# Side-chain recognition between a minibinder and a YdhG-like protein

The target is a bacterial YdhG-like domain-containing protein.

Target sequence: MATTDKATKEQQAVVDKIDSMPEPYRSIGRRLHEAILSAGPKLKPRLWYGMPGYATGRSTPVIVFFRLDDELMTFGLTEKAQVQRDPAATDALLPCAWYLNEFDEATAVRVGEIVRSAFGE

Starting binder sequence: STAAQRFFRRRRASFLQNMPNASPEALEKYDRRNAIMAVAMDELPEDASDAEIQALFRELEAQQ

Backbone model:
Amino acid sequence: MATTDKATKEQQAVVDKIDSMPEPYRSIGRRLHEAILSAGPKLKPRLWYGMPGYATGRSTPVIVFFRLDDELMTFGLTEKAQVQRDPAATDALLPCAWYLNEFDEATAVRVGEIVRSAFGE
Amino acid sequence: STAAQRFFRRRRASFLQNMPNASPEALEKYDRRNAIMAVAMDELPEDASDAEIQALFRELEAQQ
């Protein structure tokens, strides 16, 4: 398997950012990273303003990202994502951000659905 | 910077809906980080290094 040197560095930079987080957020971040990449196997991780970000290529916009602000981990979509309004919604909110304080299998399933939808799949 | 500011304003609405009992301190911290990130998105390229990001954070916090 061959990768470009720059793509390998970008992936490692995301891994390093996640590994710099204190527990439990390091473990949550690793599982979130795996769930995102599993949802779109062509996705390329890179730092986006210093945050773990994900796009379909190294030159396409970041669509999905997450960050940790002290004890507040949030996962979400950029303005470039496809965001579908729930037809049953009774308010004007477009879902684009979620916070996390744990990560279970149901969370992994939901993250996969959000990521695939954000990339138009 | 209005695009970045609007982006974080929308995220604030989603955050409040998911965390309606957030303390005033938690909201202030969230808002401060978002304000800094909005400046970063206006002034730095998206591939800015961690050193560049942290330098900007230090500069903005010093302006308080």

All structures and effects on binding are a model's predictions, presumably reasonable but not measured.

## The first helix and the Glu46 loop

Once serine 14 is changed to leucine, the predicted interaction with the target weakens. The binder's Ser14 rests against target Ala97 and hydrogen-bonds to its backbone. Leucine is bulkier and has no hydroxyl, which may be why the mutant cannot be placed reliably. The starting design remains the template, the best design so far, on which each mutant is built.

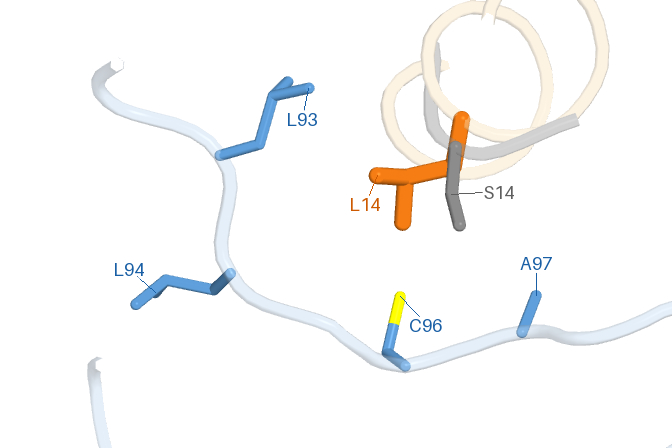
Serine 14 to leucine, overlaid on the template's pose, with the old side chain gray, the new one orange and target residues, including Cys96 and Ala97, blue. Dashes in these pictures mark polar contacts in a single prediction; a bond that most other predictions lack is treated as absent in the text.

The glutamate 46 to valine mutant underperforms the template in predicted binding. From a binder loop, Glu46 forms a salt bridge with target Arg46, lies against Trp48 and Tyr49, and pairs its backbone with that of Tyr49. Valine yields no dependable pose, plausibly because it gives up both charge and reach.

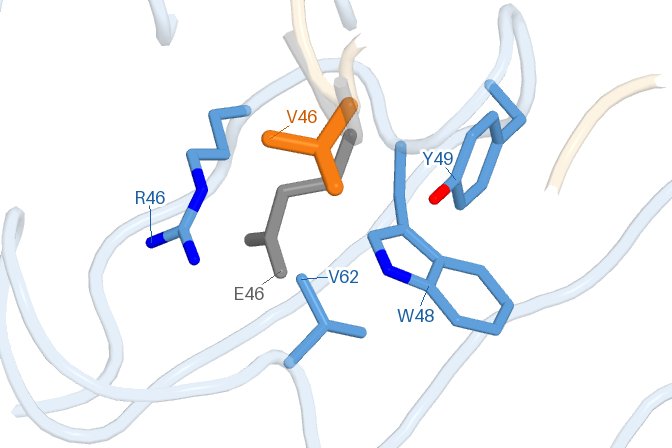
Glutamate 46 to valine, beside target Arg46, Trp48 and Tyr49.

Modeling suggests that, upon changing alanine 3 to tyrosine, the binder retains about the same affinity. The ring settles against target Glu79, which alanine only grazes, while binder Arg11 loses its hydrogen bond to target Cys96. The effects may cancel, and the edit is not kept.

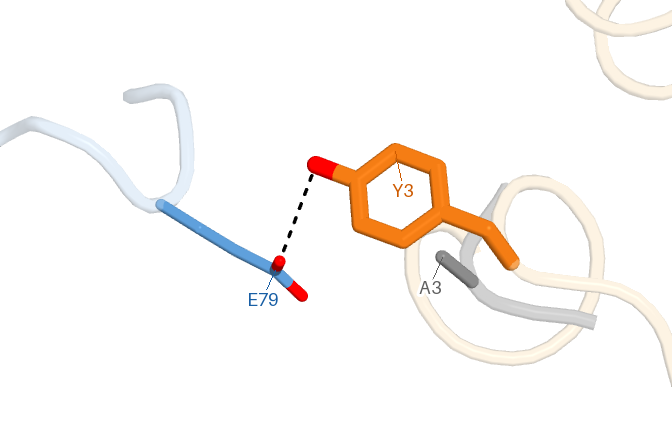
Alanine 3 to tyrosine, beside target Glu79.

As for arginine 11 to glutamine, the binder is predicted to end up binding far better. Both side chains touch target Phe65 and Ala97 and hydrogen-bond to the Cys96 backbone, but glutamine also bonds to the backbone of Leu77. Its neutral amide, both donor and acceptor, seems well suited to linking these two strands. Binder Phe7 gains contact with target Trp48, and binder Phe15 with Ala97, although some contacts elsewhere lapse. This mutant becomes the template.

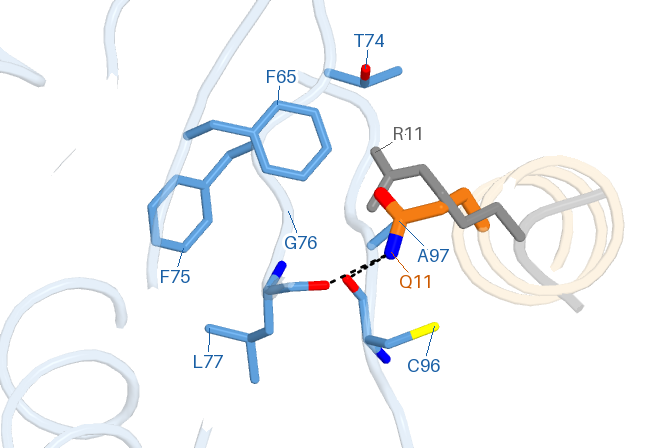
Arginine 11 to glutamine, among target Phe65, Leu77, Cys96 and Ala97.

## The strand surface around Leu72

Once arginine 10 to lysine, phenylalanine 15 to arginine, asparagine 18 to methionine and tyrosine 30 to valine are introduced, the modeled interaction weakens sharply. In the template, Phe15 covers target Leu72, Thr74 and Ala97 through Tyr99, and binder Tyr30 also leans on Leu72. A charge on this largely nonpolar patch may be costly, but the mutant's placement is uncertain and no edit is isolated.

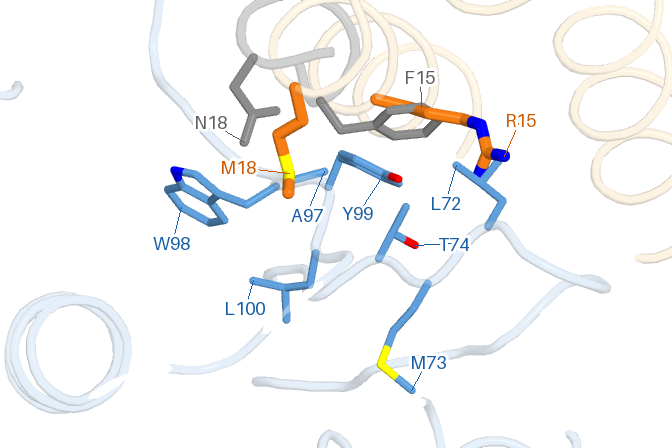
Phenylalanine 15 to arginine and asparagine 18 to methionine, overlaid on the template's pose near target Leu72, Trp98 and Tyr99.

The alanine 26 to phenylalanine mutant falls short of the template in computed binding. The ring, on the second helix, rests on target Leu72, which alanine hardly reaches. However, binder Phe15 loses hold of target Ala97 and Trp98, suggesting that the two rings compete for room.

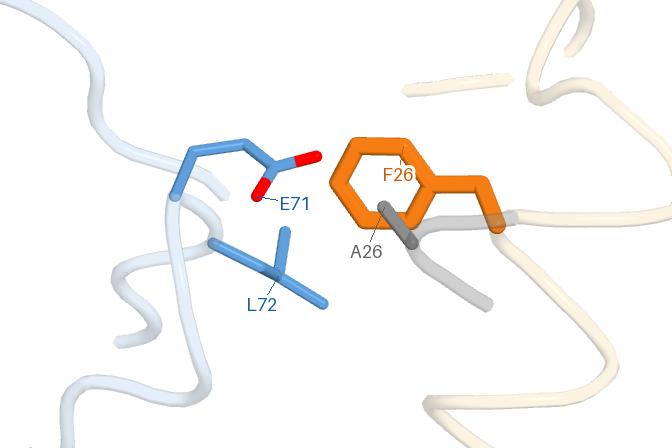
Alanine 26 to phenylalanine, next to target Glu71 and Leu72.

## Charged edges and aromatic contacts

Upon arginine 33 to lysine and aspartate 50 to leucine, modeling suggests that the binder loses much of its affinity. The template's Arg33 pairs with target Asp69, and its Asp50 with target Lys17. Lys33 still touches Asp69 and Leu50 finds target Leu47, but both salt bridges disappear, and these contacts apparently do not compensate.

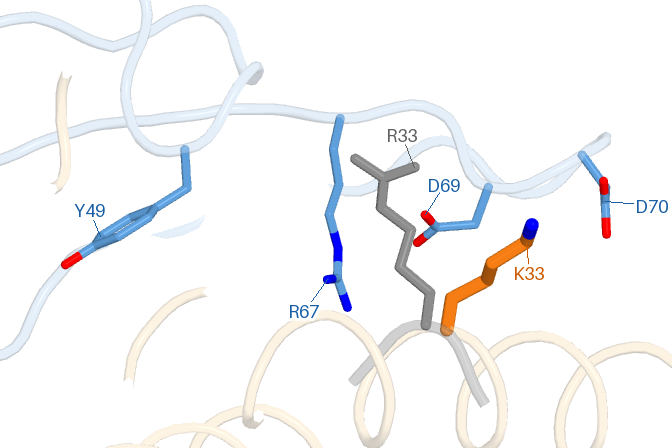
Arginine 33 to lysine, near target Arg67, Asp69 and Asp70.

With phenylalanine 7 to lysine and methionine 19 to valine, the binder is expected to bind far worse. Its Phe7 normally nestles among target Trp48, Phe65, Thr78 and Glu79, while its loop residue Met19 spans Leu72 and Tyr99. Both edits reduce nonpolar surface, a possible reason that no credible complex emerges.

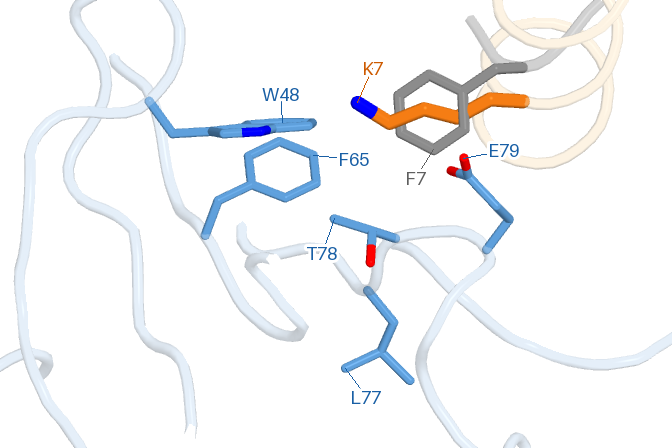
Phenylalanine 7 to lysine, with target Trp48, Phe65, Thr78 and Glu79.

Once phenylalanine 15 to leucine and alanine 40 to isoleucine are introduced, the predicted interaction strengthens. Leu15 gives up target Leu72 and a backbone hydrogen bond to Ala97 but keeps the rest of the patch, and binder Asn18 now meets target Trp98. Ile40, like alanine, only brushes target Tyr49. The smaller leucine may let the first helix seat better, though the edits are not tested separately. Both enter the template.

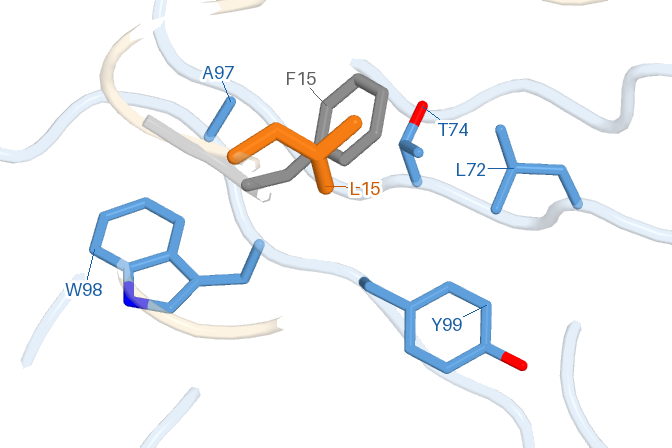
Phenylalanine 15 to leucine, with target Leu72, Thr74, Ala97, Trp98 and Tyr99.

The mutant combining leucine 15 to phenylalanine with arginine 33 to leucine greatly underperforms the template in predicted binding. The restored ring touches target Thr74 and Tyr99 but misses Ala97 and Trp98. Binder Leu33 lies beside target Asp69 with no charge to offer it. Either loss could contribute.

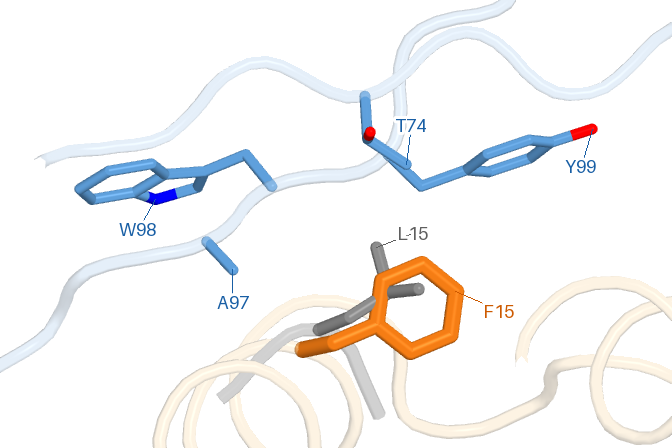
Leucine 15 to phenylalanine, with target Thr74, Ala97, Trp98 and Tyr99.

Modeling suggests that the binder loses affinity upon alanine 13 to lysine, methionine 19 to asparagine, glutamate 28 to alanine and arginine 33 to leucine. Binder positions 13 and 28 make no lasting target contact before or after. The likelier causes are that Asn19 fails to reach target Leu72 and that Leu33 forfeits the salt bridge to target Asp69.

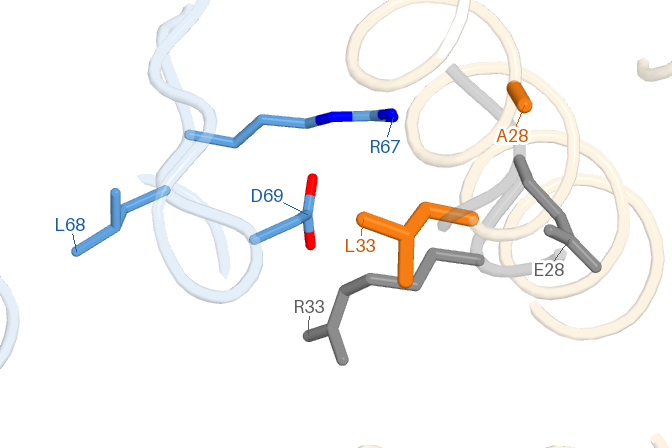
Arginine 33 to leucine and glutamate 28 to alanine, with target Arg67, Leu68 and Asp69.

## Hydrogen bonds to Arg67 and the target backbone

As for asparagine 18 to tryptophan, tyrosine 30 to threonine, asparagine 34 to glutamine and aspartate 50 to glutamate, predicted binding ends up far worse. The template's Asn18 hydrogen-bonds to the backbone of target Tyr99, its Asn34 bonds to Arg67, and its Asp50 pairs with Lys17. Even conservative lengthening could misalign such polar links, but without a trustworthy pose the cause stays open.

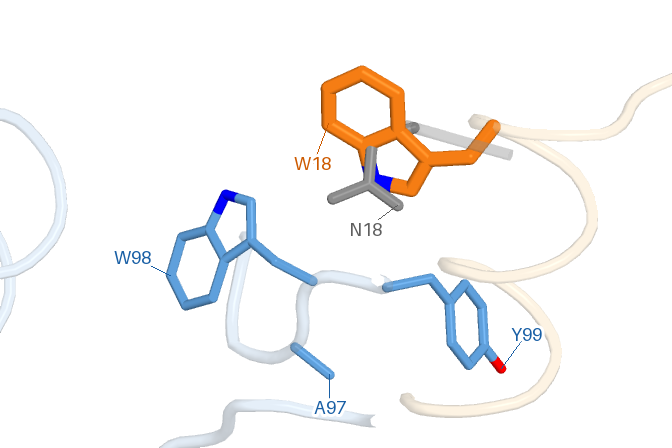
Asparagine 18 to tryptophan, beside target Ala97, Trp98 and Tyr99.

Once phenylalanine 7 to valine, lysine 29 to histidine, arginine 33 to aspartate and asparagine 34 to aspartate are introduced, the computed interaction weakens greatly. Binder Lys29 and Arg33 normally pair with target Asp70 and Asp69. The mutant has no well-defined placement; acids facing this acidic edge probably repel it, and valine is unlikely to fill the space left by Phe7.

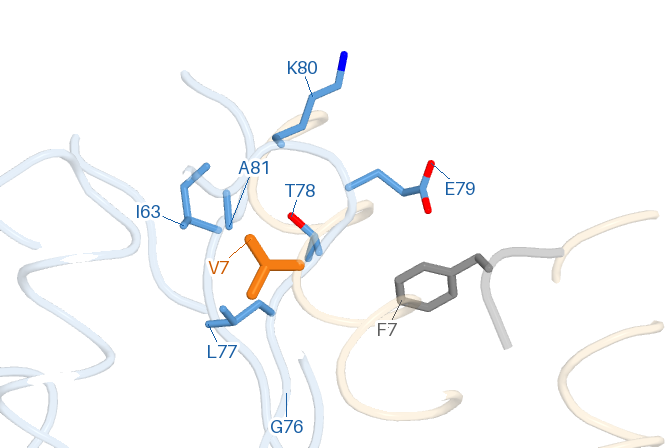
Phenylalanine 7 to valine, overlaid on the template's pose near target Leu77, Thr78 and Glu79.

The mutant carrying serine 14 to glutamate, isoleucine 40 to arginine, methionine 41 to arginine and glutamate 46 to asparagine falls far below the template in modeled binding. It cannot be positioned with confidence. The edits remove the serine that bonds to the backbone of target Cys96 and Ala97, the methionine lying on Trp48 and Tyr49, and the charge facing Arg46, so several causes are plausible.

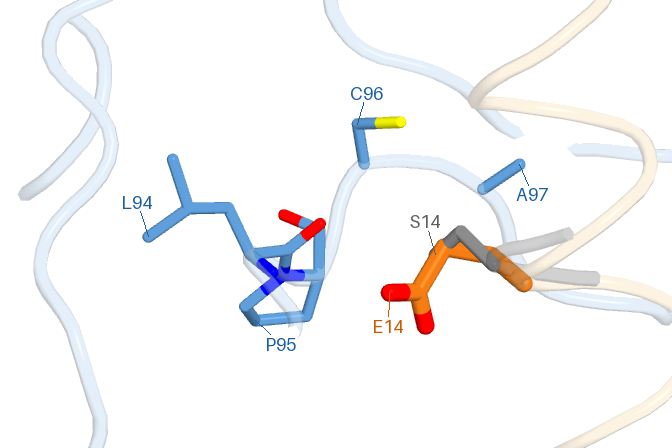
Serine 14 to glutamate, overlaid on the template's pose near target Pro95, Cys96 and Ala97.

Upon glutamine 11 to arginine, leucine 15 to phenylalanine, methionine 19 to asparagine and tyrosine 30 to phenylalanine, modeling suggests a large loss of affinity. Binder Arg11 lacks the bond to target Leu77 and brings a positive charge close to target Arg67, consistent with the earlier advantage of glutamine. Binder Phe15 also misses target Ala97 and Trp98, so the cost may be shared.

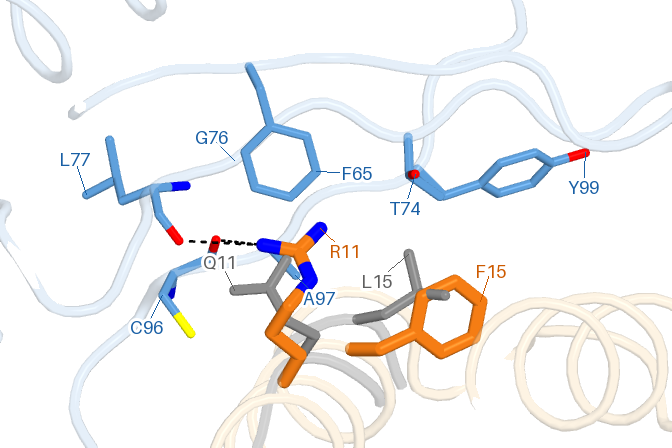
Glutamine 11 to arginine and leucine 15 to phenylalanine, among target Phe65, Leu77, Cys96 and Tyr99.

With serine 14 to methionine, the binder is predicted to end up binding far worse. Methionine still touches target Pro95 and Ala97, but the hydrogen bonds to the Cys96 and Ala97 backbone vanish, and binder Asn18 loses target Trp98 and Tyr99. Together with the leucine and glutamate mutants, this points to a need for a small hydrogen-bonding side chain.

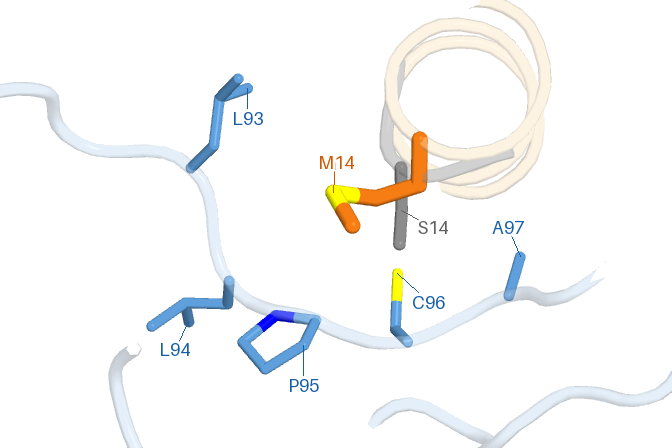
Serine 14 to methionine, beside target Pro95, Cys96 and Ala97.

## The surface from Met51 to Tyr99

Once phenylalanine 8 to tryptophan, alanine 26 to phenylalanine, arginine 33 to alanine and phenylalanine 57 to lysine are introduced, the predicted interaction strengthens. Binder Trp8 spreads over target Met51, Phe65 and Arg67, where phenylalanine only skims Arg67. Binder Phe26 reaches target Leu72 and Tyr99; unfavorable alone earlier, it may fit now that position 15 is leucine. Ala33 surrenders the salt bridge to target Asp69, but Lys57 supplies one from a previously idle position on the third helix. No edit can take sole credit, and all four enter the template.

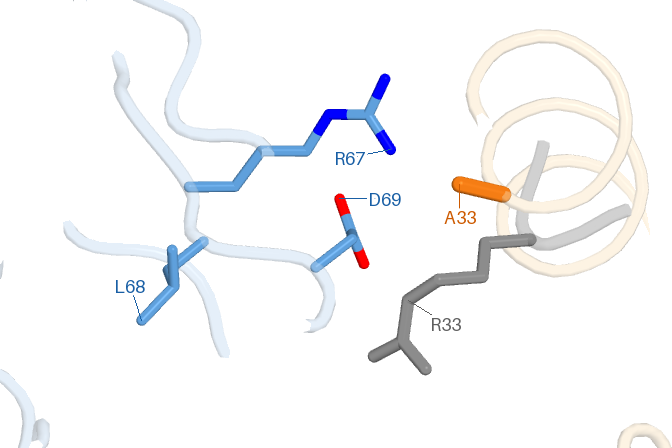
Arginine 33 to alanine, near target Arg67, Leu68 and Asp69.

The mutant with tryptophan 8 to phenylalanine, arginine 10 to glutamine, leucine 15 to phenylalanine and tyrosine 30 to phenylalanine trails the template by a wide margin in predicted binding. Binder Phe8 loses target Met51 and Phe65, and Gln10 cannot keep the salt bridge to target Glu79. The rings at 15 and 30 both settle on target Thr74, apparently too little in return.

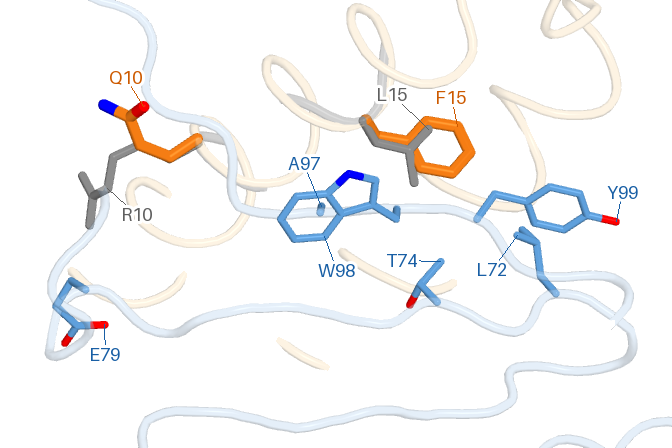
Leucine 15 to phenylalanine and arginine 10 to glutamine, with target Thr74, Glu79, Trp98 and Tyr99.

## The whole interface

The best design carries Trp8, Gln11, Leu15, Phe26, Ala33, Ile40 and Lys57. It is predicted to bind far better than the starting design, and its interface is modeled with confidence.

Final binder sequence: STAAQRFWRRQRASLLQNMPNASPEFLEKYDRANAIMAVIMDELPEDASDAEIQALKRELEAQQ

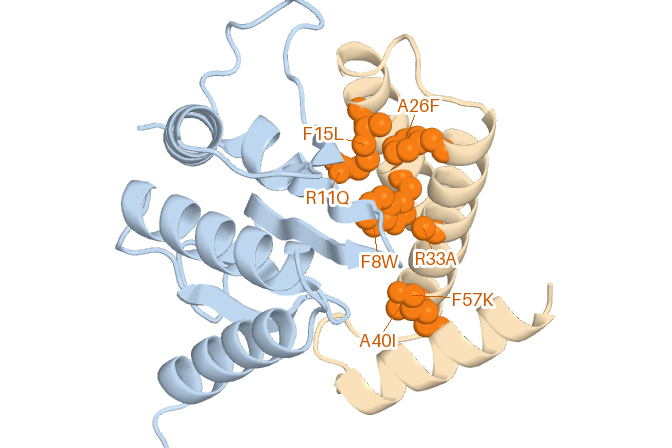
The final complex, with the target pale blue, the binder pale orange and side chains that differ from the start as orange spheres.

The predictions favor neutral polar side chains where the target exposes its backbone: binder Gln11 for Leu77 and Cys96, and the small Ser14 for Cys96 and Ala97. They also favor binder Glu46 against target Arg46, Trp48 and Tyr49. Single edits support these three preferences, and argue against arginine at 11, bulk at 14 and valine at 46.

Less certainly, because the evidence comes from combined edits, they favor aromatic rings at binder positions 7 and 8 around target Phe65, and nonpolar Leu15, Met19 and Phe26 around target Tyr99. Phenylalanine at both 15 and 26 appears best avoided. At the edges, the favored design pairs binder Arg10 with target Glu79, Asp50 with Lys17, and Lys57 with Asp69. The positive partner for Asp69 can apparently come from position 33 or 57, but every mutant that leaves it without a salt bridge is predicted to bind worse.